Student: The target is an OmpR/PhoB-type domain-containing protein from Alteromonadales.

Target sequence: MYKIGDYIFNTKLAQIECPMGKCYELTSTPFALLTFLVENNDRLVNKRELILKVWKHEVSDSSINKMISELRSIFGDTAKDSRYIATRRKLGYRLVADVHPIEEHISHESPPLKSIINCSS

Starting minibinder: SFENLSERQLRRILRRLPIIMKRMAKRGSPRDNRMFERLRPIYHEVRRTLDRKKRRRRASGGPNQ

Backbone model:
Amino acid sequence: MYKIGDYIFNTKLAQIECPMGKCYELTSTPFALLTFLVENNDRLVNKRELILKVWKHEVSDSSINKMISELRSIFGDTAKDSRYIATRRKLGYRLVADVHPIEEHISHESPPLKSIINCSS
Amino acid sequence: SFENLSERQLRRILRRLPIIMKRMAKRGSPRDNRMFERLRPIYHEVRRTLDRKKRRRRASGGPNQ
């Protein structure tokens, strides 16, 4: 699991939890994209890398832009005043928020089955 | 817009608004969920406004508030 700024990215459940406790479920492509950005948050990643590593088949630039926009919407981010995902024209994207791995090692301590309901939005 | 508010006022909103929103998320009724999603962009706009003010203050070299 990762803390990304004020958000929690749960890689086991493919979910993002906002600071207010509401969870947003990620489908496969936005999940893979965010995972790749987290794993490479020390550098810009270009669109060719995203095609090869995230999509693994050819997609349009607009498909990439749409997916970045979806992640930004979840974080309440904007391209012009980015707190989470920066775009550098012609160079690529970077996750610019503070990223920390966190241990969700809980022996049935924290997420009882009922609390998962709030995360299944 | 929230540009007319001070940094202190914006920080106060950012402390209080999430408490209300956390209660809405926990209750989870259809009305609570609708209200939560209406407040969400307001929260983010307040956060962005505070960040812009902090950047302008640091660029001018001035102290906090």

Every structure and binding outcome here is a computational prediction, not a measurement.

The first step is K26R/Y43Q/R48A/R52K. Binder K26 grazes target N118, Y43 rests on target M20, R48 hydrogen-bonds to the backbone of target G76 and touches target T78, and R52 forms a salt bridge with target D81. Do these edits strengthen binding?

Tutor: No, predicted binding gets much weaker. The variant cannot be placed reliably on the target, so there are no new contacts to read and no single edit to blame. The starting design remains the incumbent, the best so far.

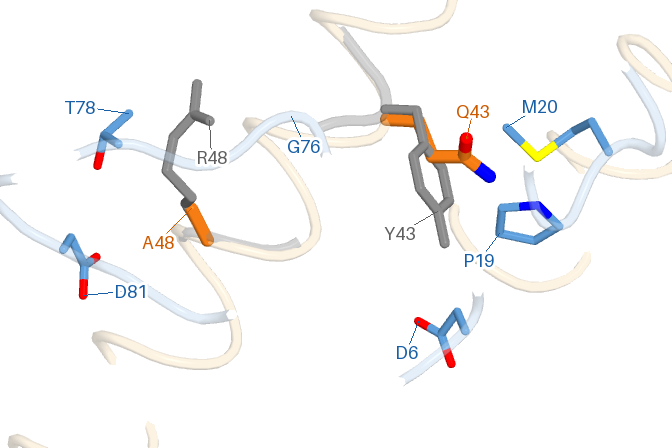
Y43Q/R48A overlaid on the incumbent's pose, with old side chains gray, new ones orange, and target residues, including M20, G76 and T78, blue. Throughout, dashed lines are the polar contacts of just the one model drawn; some don't hold up in repeat predictions, and the text doesn't count them.

Student: Next is K22L/A25Y/F36Y/R52L. Binder K22 and F36 lie against target M20, and F36 also meets the target's own K22. Binder A25 skims both and target N118, while R52 pairs with target D81. Is this positive, negative or null for affinity?

Tutor: Strongly negative, the predictions say. No trustworthy pose emerges. The tyrosines might crowd the patch around target M20, and leucine cannot keep a salt bridge.

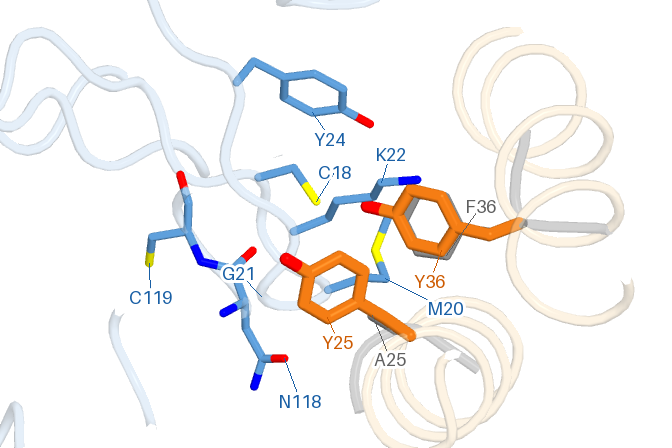
F36Y/A25Y overlaid on the incumbent's pose near target M20, K22 and N118.

Student: M21W/N33D/R47Q/R55K changes M21, which touches target M20; N33, which brushes target K22; R47, which lies against the similarly charged target R83; and R55, which pairs with target D81. I need a binder at least as good as the incumbent. Does this clear that bar?

Tutor: No, it is predicted to fall far short. Its placement is uncertain. Tryptophan may be too bulky beside target M20, but the other edits could matter as much.

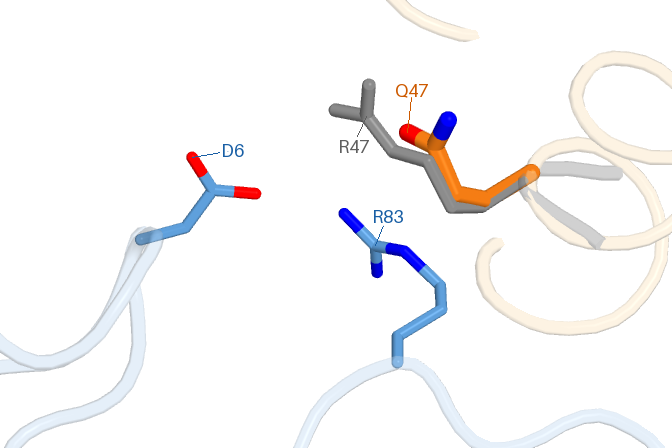
R47Q overlaid on the incumbent's pose near target D6 and R83.

Student: M21Y/N33Y/F36A/R48E replaces three binder residues around target M20 and K22, plus the arginine that bonds to target G76. Does it strengthen binding?

Tutor: No, computed binding is far weaker, with no dependable pose. Alanine lacks the packing surface of a phenyl ring, and glutamate cannot donate arginine's hydrogen bond, so either could contribute.

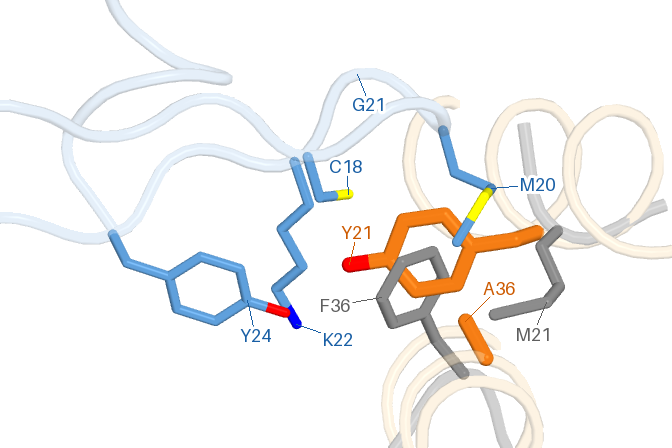
M21Y/F36A overlaid on the incumbent's pose near target M20 and K22.

Student: In N33G/E37V/R48A/R55D, binder E37 starts with a salt bridge to target K22 and a hydrogen bond to target Y24. N33, R48 and R55 reach target K22, G76 and D81, respectively. How do you rate it?

Tutor: Very negative for expected affinity. The geometry is unresolved, though an aspartate at binder position 55 could plausibly repel target D81.

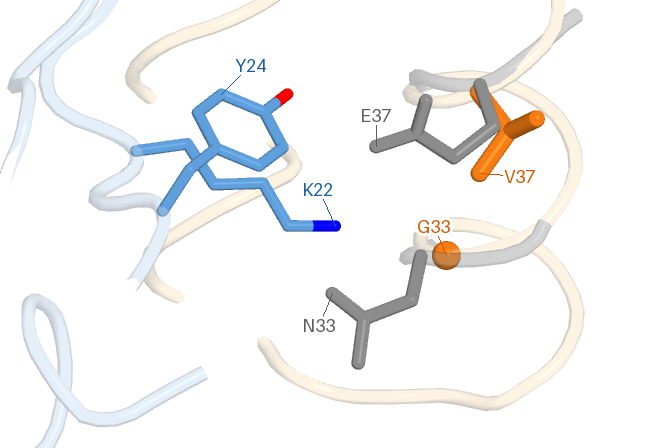
E37V/N33G overlaid on the incumbent's pose near target K22 and Y24.

Student: F36Y/Y43Q/R48E/R55A alters both aromatic residues on target M20 and the arginines at target G76 and D81. Does it at least match the incumbent?

Tutor: No, it falls well short in the predictions, which settle on no clear arrangement. Disturbing nonpolar packing and polar contacts together may leave too little to hold the binder.

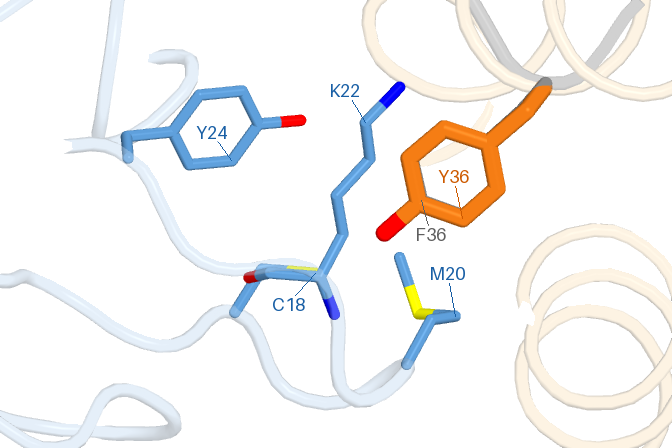
F36Y overlaid on the incumbent's pose near target C18, M20, K22 and Y24.

Student: M21Y alone replaces a first-helix methionine that rests against target M20. Does that strengthen binding?

Tutor: No, modelled binding gets much weaker, and this edit is enough to lose a reliable pose. A rigid ring probably fits poorly where flexible methionine can adapt. It could also account for the earlier result with M21Y, without clearing its companion edits.

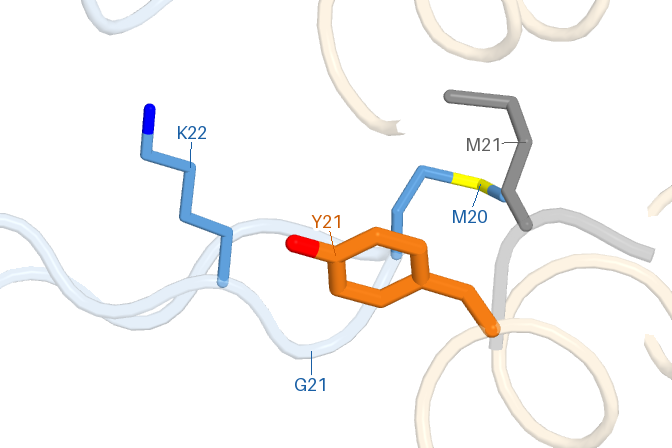
M21Y beside target M20, G21 and K22.

Student: Rate A25E/Y43L/D51E/R55Y. Binder A25 lightly touches the patch around target M20, Y43 rests on that methionine, and D51 and R55 form salt bridges with target R83 and D81.

Tutor: Most likely negative, by a large predicted margin. Without a credible pose the cause stays open, but a new charge beside a nonpolar patch and the removal of R55's charge are candidates.

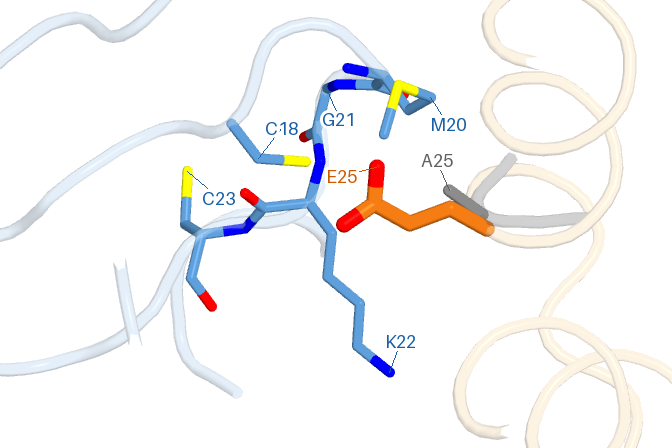
A25E overlaid on the incumbent's pose near target M20, G21 and K22.

Student: K22M/A25K/K26R/R40M changes three first-helix residues near target M20 or N118. It also replaces R40, which leans on target Y24 and hydrogen-bonds to it and to the backbone of target S73 and I74. Does it clear the bar?

Tutor: No, it is computed to be far worse, and no binding mode is convincing. Methionine cannot reproduce those hydrogen bonds, but this step does not show whether they are needed.

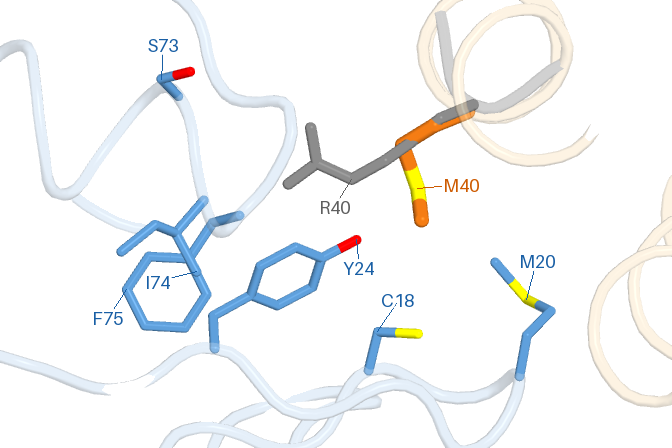
R40M overlaid on the incumbent's pose near target Y24, S73 and I74.

Student: A25Y/F36M/Y43E/R47K edits three binder residues bordering target M20 and the arginine against target R83. Is binding stronger?

Tutor: No, it is expected to be much weaker. The new contacts cannot be trusted, though charged glutamate seems a poor substitute for a ring lying against methionine.

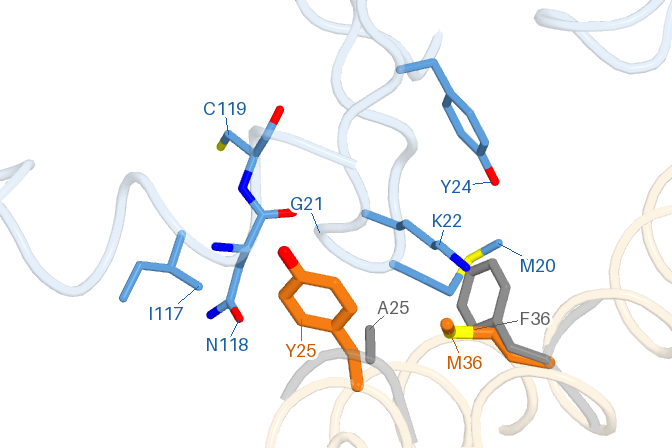
A25Y/F36M overlaid on the incumbent's pose near target M20, K22 and N118.

Student: N33S/F36V/R40A/R55V shortens second-helix side chains that reach target K22, M20, Y24 and D81, respectively. Positive, negative or null?

Tutor: Heavily negative for predicted affinity, with no well-defined pose. The smaller residues may simply fail to reach their partners. The starting design is still the incumbent.

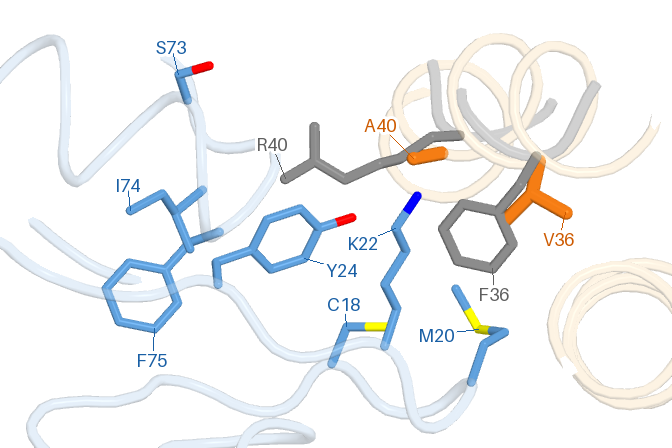
R40A/F36V overlaid on the incumbent's pose near target M20, Y24 and I74.

Student: P18M replaces a first-helix proline that touches target M20. Is this variant at least as good as the incumbent?

Tutor: Yes, and it is predicted to surpass it by far. M18 lies against both target P19 and M20. Binder A25 now settles against target K22, and R40 shifts its packing from target Y24 to I74. Methionine probably covers the nonpolar loop more fully, and removing proline may also steady the helix. P18M is carried forward.

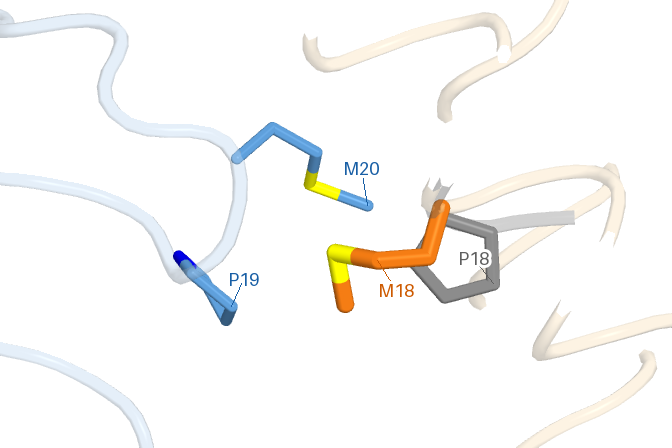
P18M beside target P19 and M20.

Student: On that incumbent comes K26R/R40E/R47M/D51A. Binder K26 has no lasting target contact, and R40 hydrogen-bonds to target Y24 and the S73 and I74 backbone. R47 sits against target R83, with which D51 forms a salt bridge. Does this strengthen binding?

Tutor: Yes, predicted binding strengthens, and all four edits join the incumbent. R26 still has no steady partner. E40 keeps only the hydrogen bond to target Y24, while binder E37 loses its own bond to that tyrosine. M47 grazes target D6 and R83, and A51 rests against that arginine. Removing a positive charge beside target R83 may outweigh the lost polar contacts, but this step cannot separate the edits.

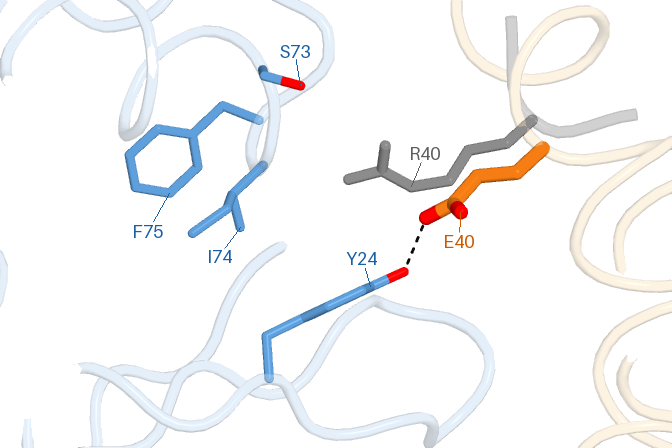
R40E beside target Y24, S73, I74 and F75.

Student: M21G removes a binder side chain that contacts target M20. How does it rate?

Tutor: Negative for modelled affinity, so M21 stays. Glycine hardly reaches target M20, and binder M18 and K22 lose their packing there too. Binder K22 gains a backbone-to-backbone hydrogen bond with target M20, E40 meets the same residue, and Y43 reaches target P19, apparently without compensating. With tyrosine also disfavored, position 21 seems to suit a flexible, medium-sized nonpolar side chain.

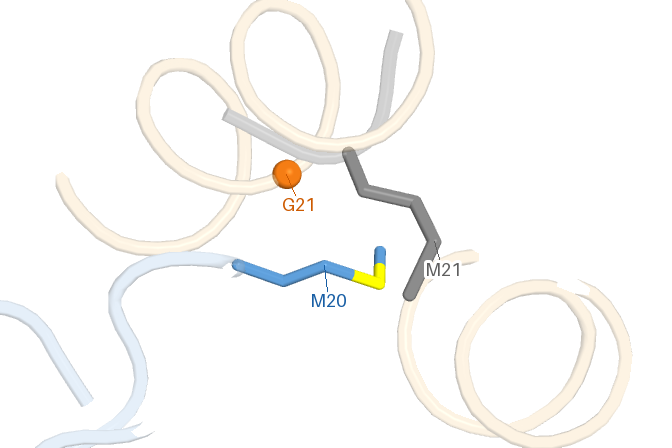
M21G beside target M20.

Student: M47R restores arginine where binder M47 lightly touches target D6 and R83. Does it clear the bar?

Tutor: No, it is predicted to fall short, so M47 stays. R47 gains a salt bridge with target D6 but brings positive charge close to target R83 again. Repulsion probably outweighs the new pairing, which suggests that R47M contributes to the earlier gain.

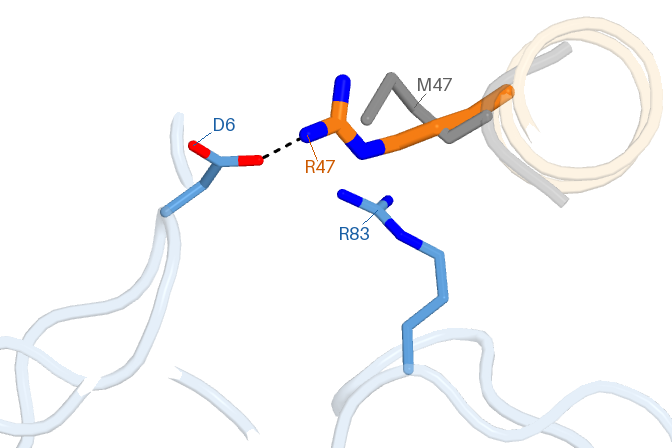
M47R beside target D6 and R83.

Student: Consider M18K/E40R/Y43F/H44F. Binder M18 covers target P19 and M20, E40 bonds to target Y24, Y43 touches target M20, and H44 lies against target G76. Does binding strengthen?

Tutor: No, computed binding gets much weaker. K18 only skims target M20, and binder R48 loses its bond to target G76. Yet F43 keeps contact with target M20, F44 meets target F75 and G76, R40 regains its backbone bonds to target S73 and I74, and both R40 and E37 engage target Y24. Losing M18's packing is a plausible cause, though it is not isolated. Added contacts alone do not ensure a better design.

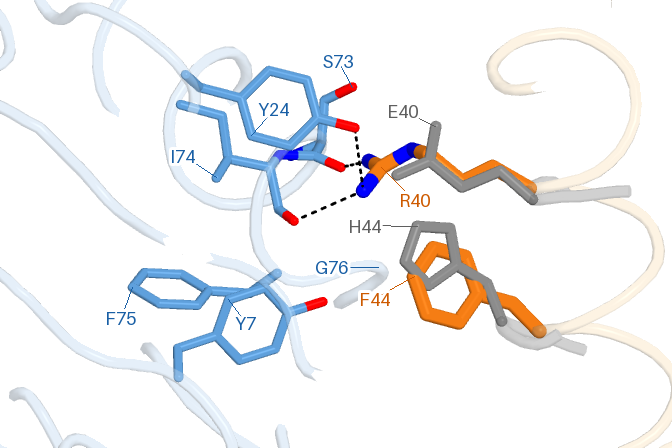
H44F/E40R beside target Y24, S73, I74, F75 and G76.

Student: Which design is best overall?

Tutor: The one carrying P18M/K26R/R40E/R47M/D51A. It is predicted to bind far better than the start, with a confidently modelled interface.

Final sequence: SFENLSERQLRRILRRLMIIMKRMARRGSPRDNRMFERLEPIYHEVMRTLARKKRRRRASGGPNQ

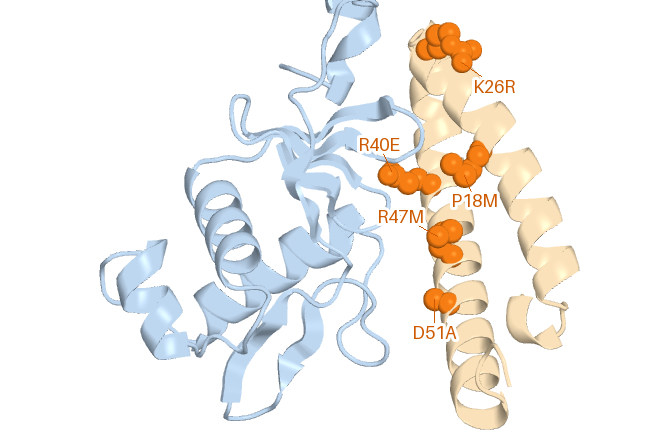
The whole final complex, with the target pale blue, the binder pale orange, and side chains that differ from the start as orange spheres.

Student: What does this target want from a binder?

Tutor: The predictions favor nonpolar cover for the target loop at P19 and M20. Methionines at binder positions 18 and 21 have the clearest support, with binder K22, F36 and Y43 completing the surroundings of target M20. Beside target R83, they favor neutral methionine over arginine at binder position 47.

The best design also has E40 bonding to target Y24, H44 and R48 at target G76, a small A51 against target R83, and positive R52 and R55 paired with target D81. These positions change only in groups, so their individual needs are less certain.

The predictions argue against proline at binder position 18, tyrosine or glycine at 21, and arginine at 47, even when it gains a salt bridge. Every step that changes several residues around target M20 at once also fares far worse.